Nanobody substitutions against a Cro/CI family transcriptional regulator

The target is a Cro/CI family transcriptional regulator, or possibly one domain of it: MQIVLYQLRKQNDISQEKMADVIGKTSVSYRNKELGRTDFSSSEMFKIANFFHKSISEIFIDNTTQSVN

The starting binder is a 126-residue nanobody: QVQLVESGGGLVQAGGSLRLSCAVSGRTVSTNASGWFRQAPGKEREFVATIFPGDGFTLYADSVKGRFTISRDTAKNMVFLQMNSLKIEDTALYYCAVDDPSVPGEYPDDKGYAYWGQGTQVTVSS

Modelled complex:
Amino acid sequence: MQIVLYQLRKQNDISQEKMADVIGKTSVSYRNKELGRTDFSSSEMFKIANFFHKSISEIFIDNTTQSVN
Amino acid sequence: QVQLVESGGGLVQAGGSLRLSCAVSGRTVSTNASGWFRQAPGKEREFVATIFPGDGFTLYADSVKGRFTISRDTAKNMVFLQMNSLKIEDTALYYCAVDDPSVPGEYPDDKGYAYWGQGTQVTVSS
């Protein structure tokens, strides 16, 4: 799950539908990406970073560095 | 066919503890968000807790933070709610719920969950 993105979106009272519009996808597609069922593309991550005026590293966690132990 | 079966409800004195269980079939708790909701008589159903798929990040309603703990057993495909320091206002019918990847909805909103159990009654007495 993209926990930082979720928290940032909820803190700013922004809907999944609005975020889907930012990346040009459906609300269902955005929801699945935010939950970590599917990945954001690099283009999508840049669009979100620009929308929040933050860097990609401030918003997106690298799921490959999460514990595999 | 998706089925959710809650158990573990009952009568308990204020300050006591209960553990609710939810047996899930037809969906997996490792890949779907699972949540607990509750509804007191004459009130709207309210969010209690959610555990997210994958990493198992958890959210709680402010009214239960520090008292309730959501957890899951992915091998048994079960979701749990440990309820400690119970208060009279915790009296409600408690529902287990699981999401679906094809259904839109916000967390912790009940619209984010596609499948629901029948509920288990928790009654807290003074």

The site is mostly helical. The target offers positive charges at Arg9, Lys10, Arg31 and Arg37, and nonpolar surface at Met1, Ile3, Tyr6 and Leu35. The nanobody starts with CDR2 against the nonpolar part, CDR1 beside target Arg37, and CDR3 reaching across the basic residues. Numbering runs sequentially along each chain and follows no antibody scheme.

All structures, and whether each change helps or hurts binding, are computed predictions that no measurement has confirmed. Each design is built on and compared with the working design, meaning the best so far, which at first is the starting nanobody.

Design 1. The substitutions are Gly105 to Gln and Tyr107 to Gly, both in CDR3. The Gly105 backbone hydrogen bonds to target Arg31. Tyr107 also bonds to Arg31, lies against it and target Leu35, and uses its backbone to reach target Tyr6 and Lys10. The pair is predicted to destabilize the complex. No reliable binding pose emerges, so there are no new contacts to read, but removing the ring plausibly leaves a gap in the interface.

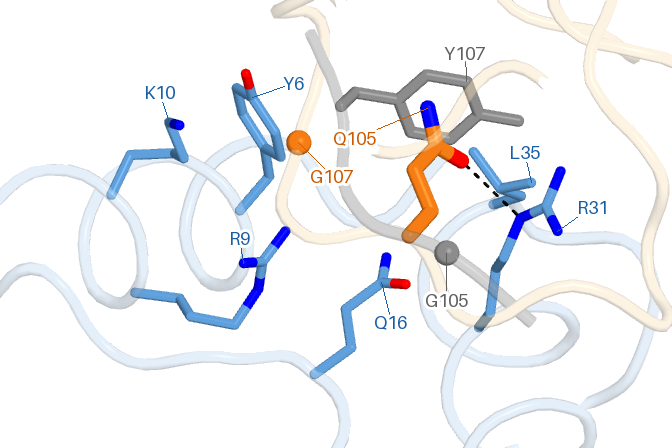
Tyr107 to Gly and Gly105 to Gln near target Tyr6, Arg31 and Leu35, with old side chains gray, new ones orange and target residues blue. In every panel, a dashed line is a polar contact in that particular model; a bond that most other predictions lack is treated as absent in the text.

Design 2. This one combines Asp100 to Asn, Gly105 to Lys and Tyr107 to Met in CDR3. Asp100 only grazes target Arg31 and Arg37, while the other two make the contacts just described. Together the changes are expected to reduce affinity, and the binder's placement is uncertain. Removing an acid and adding a lysine probably suits this basic surface poorly, and methionine lacks tyrosine's ring and hydroxyl.

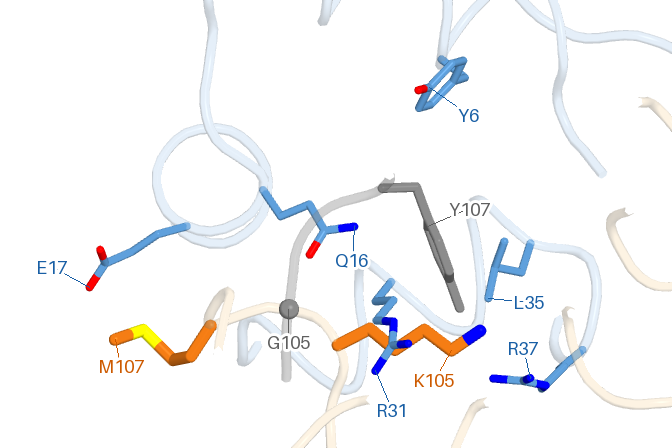
Tyr107 to Met and Gly105 to Lys, overlaid on the earlier pose near target Tyr6, Gln16, Arg31 and Leu35.

Design 3. In the binder's CDR1, the changes are Asn32 to Ser and Ala33 to Val. Both original residues make only slight contact with target Arg37. This combination is predicted to stabilize the complex greatly, and it becomes the working design. Val33 now rests against target Leu35, while Ser32 stays marginal. Binder Asp99 gains packing against target Arg31, and binder Val103 loses its backbone bond to that arginine. Better coverage of the leucine is a likely explanation, although neither substitution is tested alone.

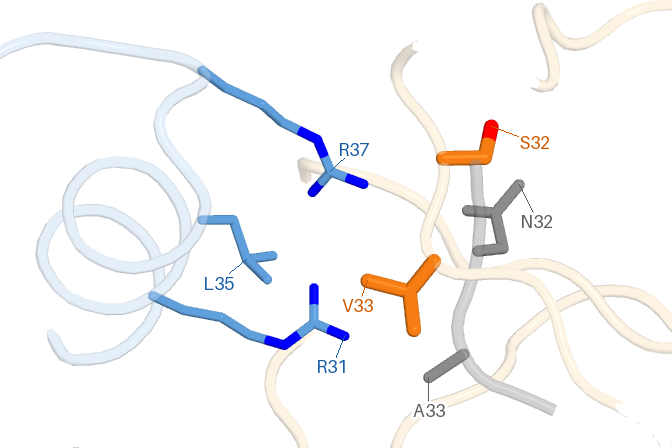
Binder Ala33 to Val and Asn32 to Ser beside target Arg31, Leu35 and Arg37.

Design 4. The only substitution is Val103 to Thr in CDR3, where the valine now just brushes target Val28 and Arg31. It is expected to enhance affinity and is carried forward. Thr103 packs against Arg31 and restores the backbone hydrogen bond to it, though binder Asp99, Pro101 and Pro104 lose packing contacts. Threonine keeps valine's branched shape but is more polar, which may suit a position next to an arginine.

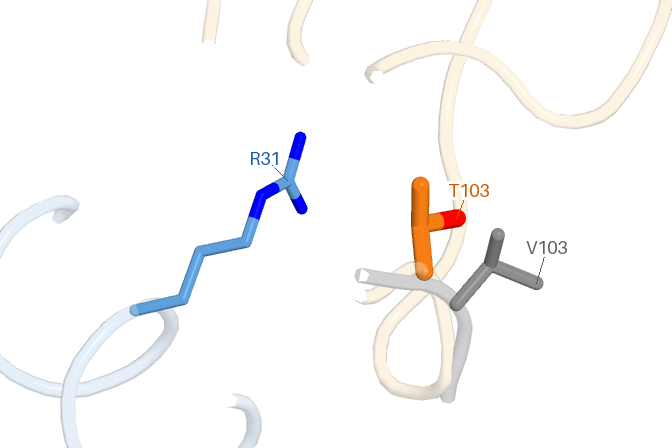
Val103 to Thr beside target Arg31.

Design 5. Here CDR3 takes Gly105 to Glu and Tyr107 to Ser. Gly105 still bonds to target Arg31 through its backbone. In the working design, Tyr107 sits against target Met1, Tyr6, Arg31 and Leu35 and hydrogen bonds to Glu34. The prediction is a strongly destabilized complex, with no dependable pose. Serine probably cannot fill the ring's space, and the loop may have no room for glutamate, despite its complementary charge.

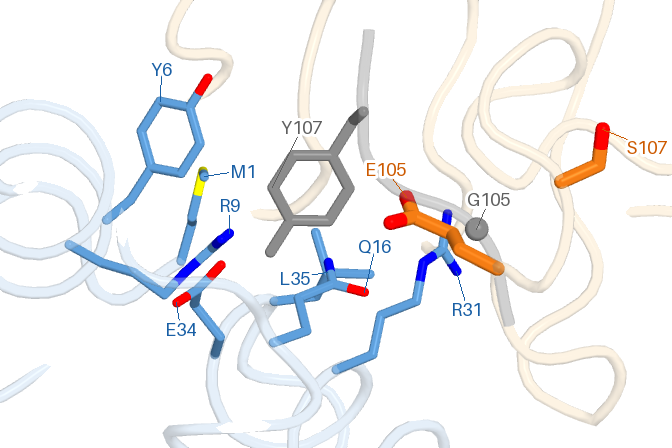
Tyr107 to Ser and Gly105 to Glu, overlaid on the earlier pose near target Tyr6, Arg31, Glu34 and Leu35.

Design 6. Val33 to Pro in CDR1 comes with Asp55 to Gly in CDR2. Val33 contacts target Leu35, and Asp55 lightly touches target Met1 and Ile3. Affinity is expected to fall sharply. Pro33 still meets Leu35, Gly55 has no consistent partner, and binder Ser32 even gains a hydrogen bond to target Arg37. The contacts do not explain the loss, though both substitutions could alter the backbone's preferred shape.

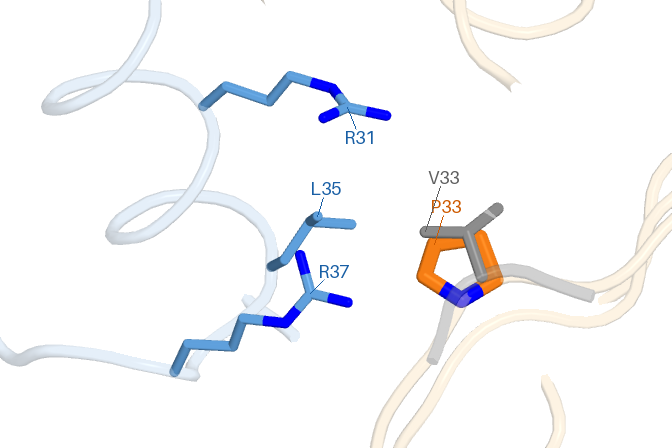
Val33 to Pro with target Arg31, Leu35 and Arg37.

Design 7. The CDR3 changes are Pro104 to Gln and Glu106 to Thr. Pro104 skims target Gln16, Val28 and Arg31. Glu106 forms salt bridges with target Arg9 and Lys10, lies against Gln16 and bonds to its backbone. These substitutions are predicted to destabilize the complex severely. The binder cannot be placed with confidence. Threonine cannot replace the charge pairing, which is a plausible cause, but losing the proline may also matter.

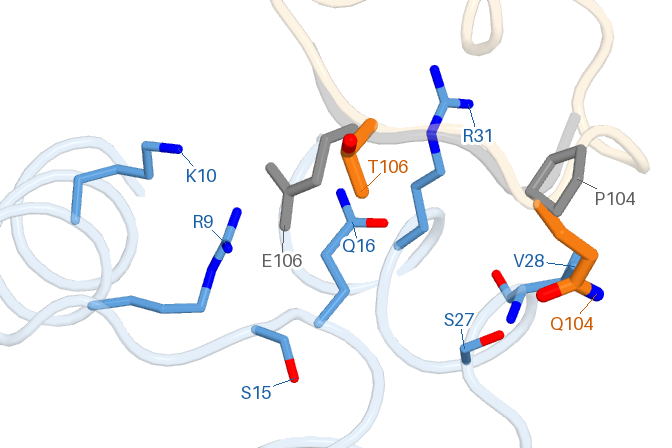
Glu106 to Thr and Pro104 to Gln, overlaid on the earlier pose near target Arg9, Lys10, Gln16 and Val28.

Design 8. Thr31 to Asp in CDR1 is joined by Pro104 to Arg and Gly112 to Gln in CDR3. The backbones of Thr31 and Gly112 hydrogen bond to target Arg37 and Arg31, respectively, while Pro104 is peripheral. A large reduction in affinity is expected. The nanobody adopts a different pose, with Gln112 against target Asn50 and neither Asp31 nor Arg104 holding a steady contact. Extra positive charge or bulk near target Arg31 may disfavor the original arrangement.

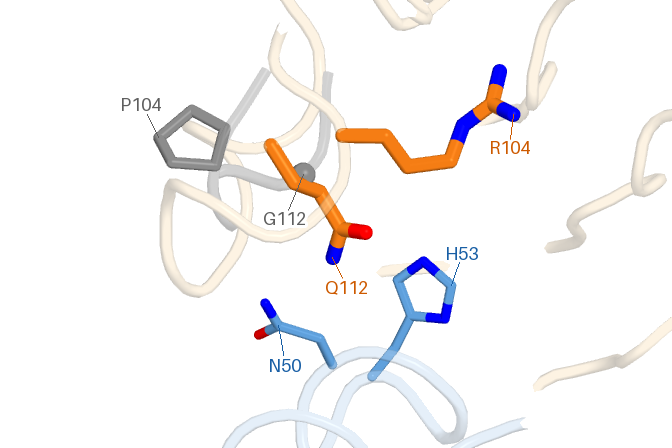
Gly112 to Gln and Pro104 to Arg, with target Asn50 and His53 and the old binder overlaid on the new pose.

Design 9. In CDR2, Asp55 to Ser is paired with Leu59 to Trp. Asp55 sits at the edge of target Met1 and Ile3, and Leu59 leans on target Tyr6. The result is predicted to destabilize the complex. Trp59 finds no lasting contact, Ser55 grazes target Gln66, and binder Phe57 picks up target Val68. Tryptophan may be too large to take leucine's place beside Tyr6.

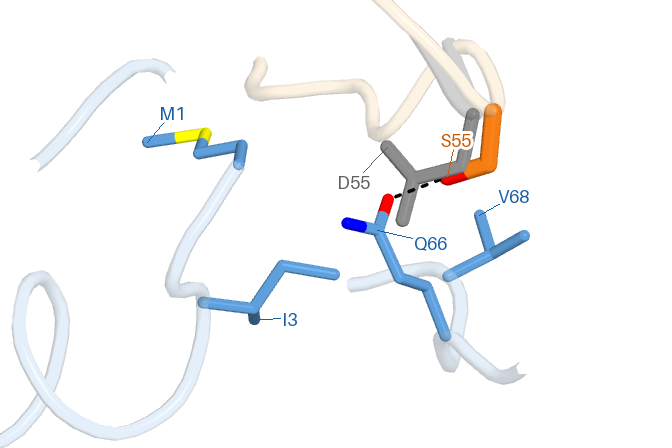
Asp55 to Ser with target Met1, Ile3, Gln66 and Val68.

Design 10. Gly112 to Tyr changes a CDR3 residue whose backbone bonds to target Arg31. On its own, it is expected to reduce affinity greatly. Tyr112 both packs against and hydrogen bonds to Arg31, but that arginine loses its salt bridge with binder Asp99 and its packing with binder Thr103. The bridge from binder Glu106 to target Lys10 also disappears. The ring seems to win its contacts by disrupting more valuable ones.

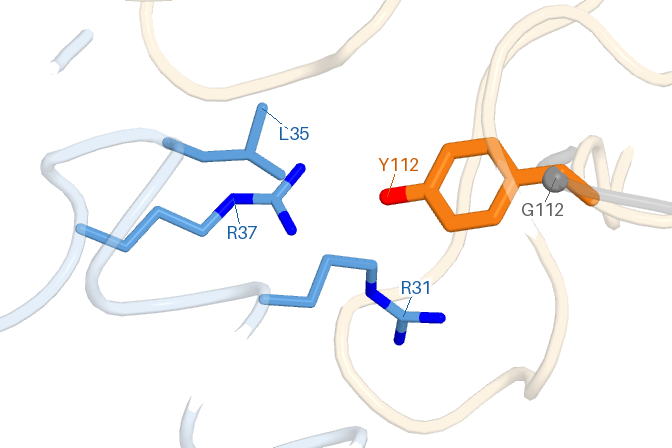
Gly112 to Tyr with target Arg31, Leu35 and Arg37.

Design 11. The single substitution is Asp99 to Asn in CDR3, where the aspartate forms salt bridges with target Arg31 and Arg37. Strong destabilization of the complex is predicted, and no trustworthy pose is found. Asparagine is nearly the same size but neutral, so the negative charge is very likely what matters here.

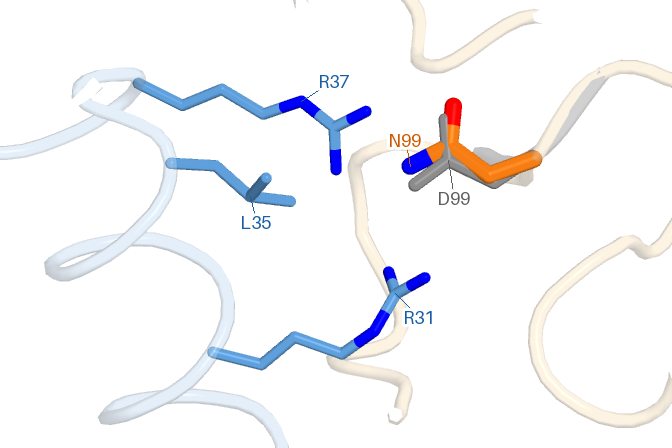
Asp99 to Asn, overlaid on the earlier pose near target Arg31, Leu35 and Arg37.

Design 12. CDR3 receives Asp100 to Glu and Glu106 to Asp. Asp100 lies at the fringe of target Arg31 and Arg37, while Glu106 pairs with target Arg9 and Lys10 and contacts Gln16. Predicted affinity is essentially unchanged, so the working design stays. Glu100 remains peripheral, and Asp106 keeps the salt bridges while packing against and hydrogen bonding to Gln16. Charge appears to matter more than length at position 106.

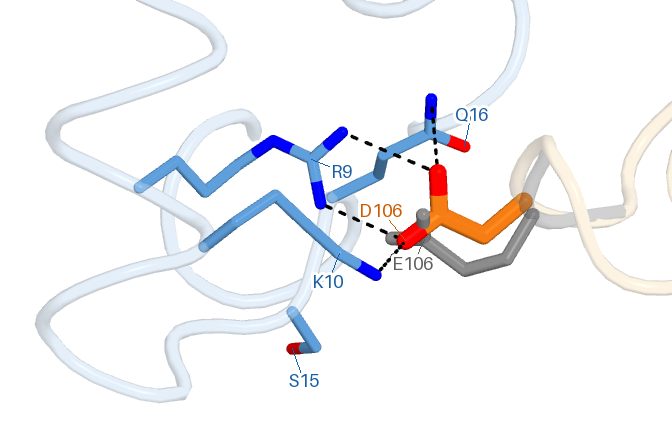
Glu106 to Asp with target Arg9, Lys10, Ser15 and Gln16.

Design 13. Gly54 to Asn in CDR2 accompanies Tyr107 to Phe in CDR3. Gly54 has no regular target contact, whereas Tyr107 bonds to target Glu34 and nestles among Met1, Tyr6, Arg31 and Leu35. The pair is expected to reduce affinity substantially. Phe107 keeps the packing against Arg31 and Leu35 and makes backbone bonds to target Tyr6 and Lys10, but loses the Glu34 bond and the other packing. Asn54 just reaches target Gly36. The missing hydroxyl is a reasonable suspect, although replacing the glycine could also strain CDR2.

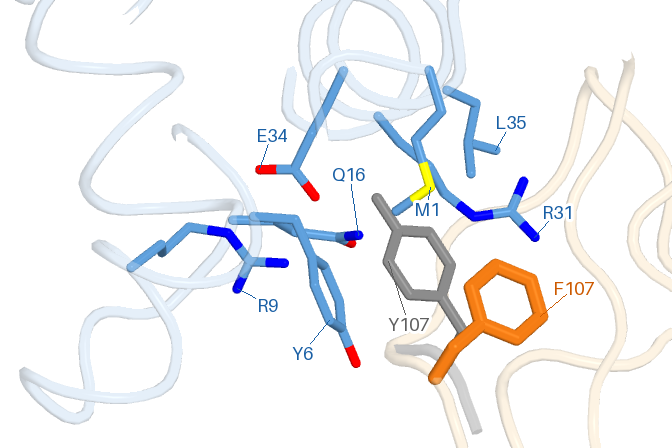
Tyr107 to Phe with target Met1, Tyr6, Arg31, Glu34 and Leu35.

Design 14. The substitutions are Phe52 to Met in CDR2, plus Ser102 to Tyr and Pro104 to Ala in CDR3. Phe52 covers target Met1 and Leu35, and the other two make only glancing contacts around target Val28. This set is predicted to stabilize the complex and becomes the working design. Met52 keeps only Met1, while Tyr102 and Ala104 remain marginal. Binder Gly105 gains a backbone bond to target Gln16 and binder Asp99 packs against target Arg31, although binder Thr103 and Glu106 lose hydrogen bonds. CDR3 may settle more comfortably, but the contacts single out no cause.

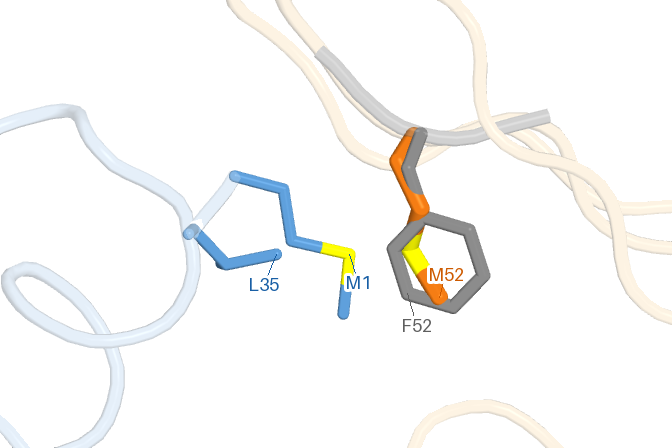
Phe52 to Met with target Met1 and Leu35.

Design 15. In CDR3, Thr103 to Val is combined with Gly105 to Thr. Thr103 lies against target Arg31, and the Gly105 backbone bonds to target Gln16 and Arg31. The complex is predicted to be far less stable. Both new residues make backbone bonds to Arg31, but the Gln16 bond is gone, as is the bond from binder Gly112 to Arg31. A branched side chain at 105 may distort the loop, and undoing design 4 may add to the cost.

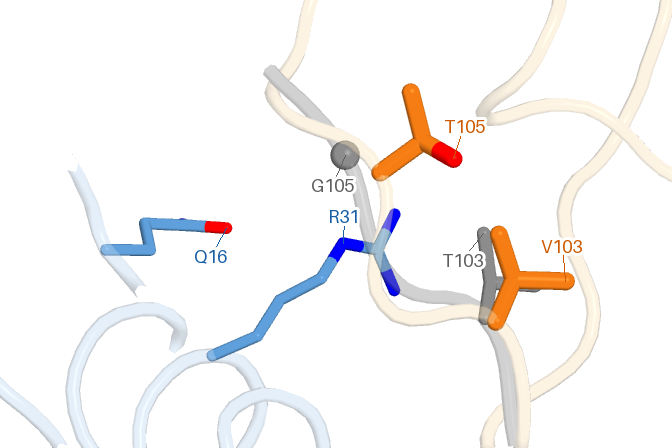
Gly105 to Thr and Thr103 to Val with target Gln16 and Arg31.

Design 16. The changes are Asp100 to Thr and Tyr102 to Trp, both in CDR3. The Asp100 backbone now hydrogen bonds to target Arg37, and Tyr102 brushes target Val28. They are expected to reduce affinity by a wide margin. With no convincing pose, the cause is unclear, but less negative charge near the target's arginines and a bulkier ring are both candidates.

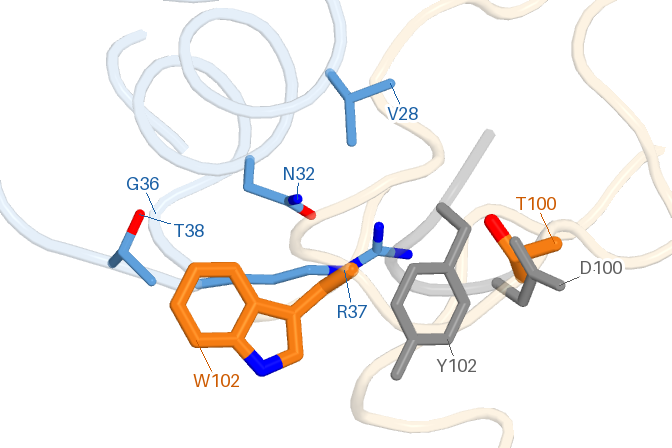
Tyr102 to Trp and Asp100 to Thr, overlaid on the earlier pose near target Val28, Asn32 and Arg37.

The best overall is design 14: QVQLVESGGGLVQAGGSLRLSCAVSGRTVSTSVSGWFRQAPGKEREFVATIMPGDGFTLYADSVKGRFTISRDTAKNMVFLQMNSLKIEDTALYYCAVDDPYTAGEYPDDKGYAYWGQGTQVTVSS

It carries Asn32 to Ser, Ala33 to Val, Phe52 to Met, Ser102 to Tyr, Val103 to Thr and Pro104 to Ala. Its interface is modelled with confidence, and it is predicted to form a much more stable complex than the starting nanobody.

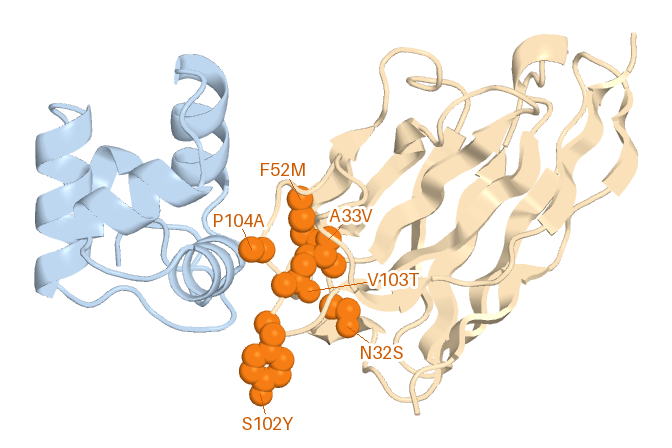
The whole final complex, with the target pale blue, the binder pale orange and side chains that differ from the start as orange spheres.

For this target, the predictions favor an acidic CDR3 supported by nonpolar contacts. The clearest requirement is a negative charge at binder position 99, facing target Arg31 and Arg37. Another acid at 106, either Glu or Asp, pairs with target Arg9 and Lys10. Threonine is preferred to valine at 103, and glycine to tyrosine at 112. Gly105 and Tyr107 are also worth keeping: every design that replaces either fares worse, although neither is changed alone.

Around that core, the favored binder covers target Leu35 with Val33 and Pro53, and target Met1, Ile3 and Tyr6 with Met52, Phe57 and Leu59. The predictions argue against neutralizing the CDR3 acids, adding positive charge to that loop, or crowding target Arg31 with large side chains where the binder meets it through a glycine backbone.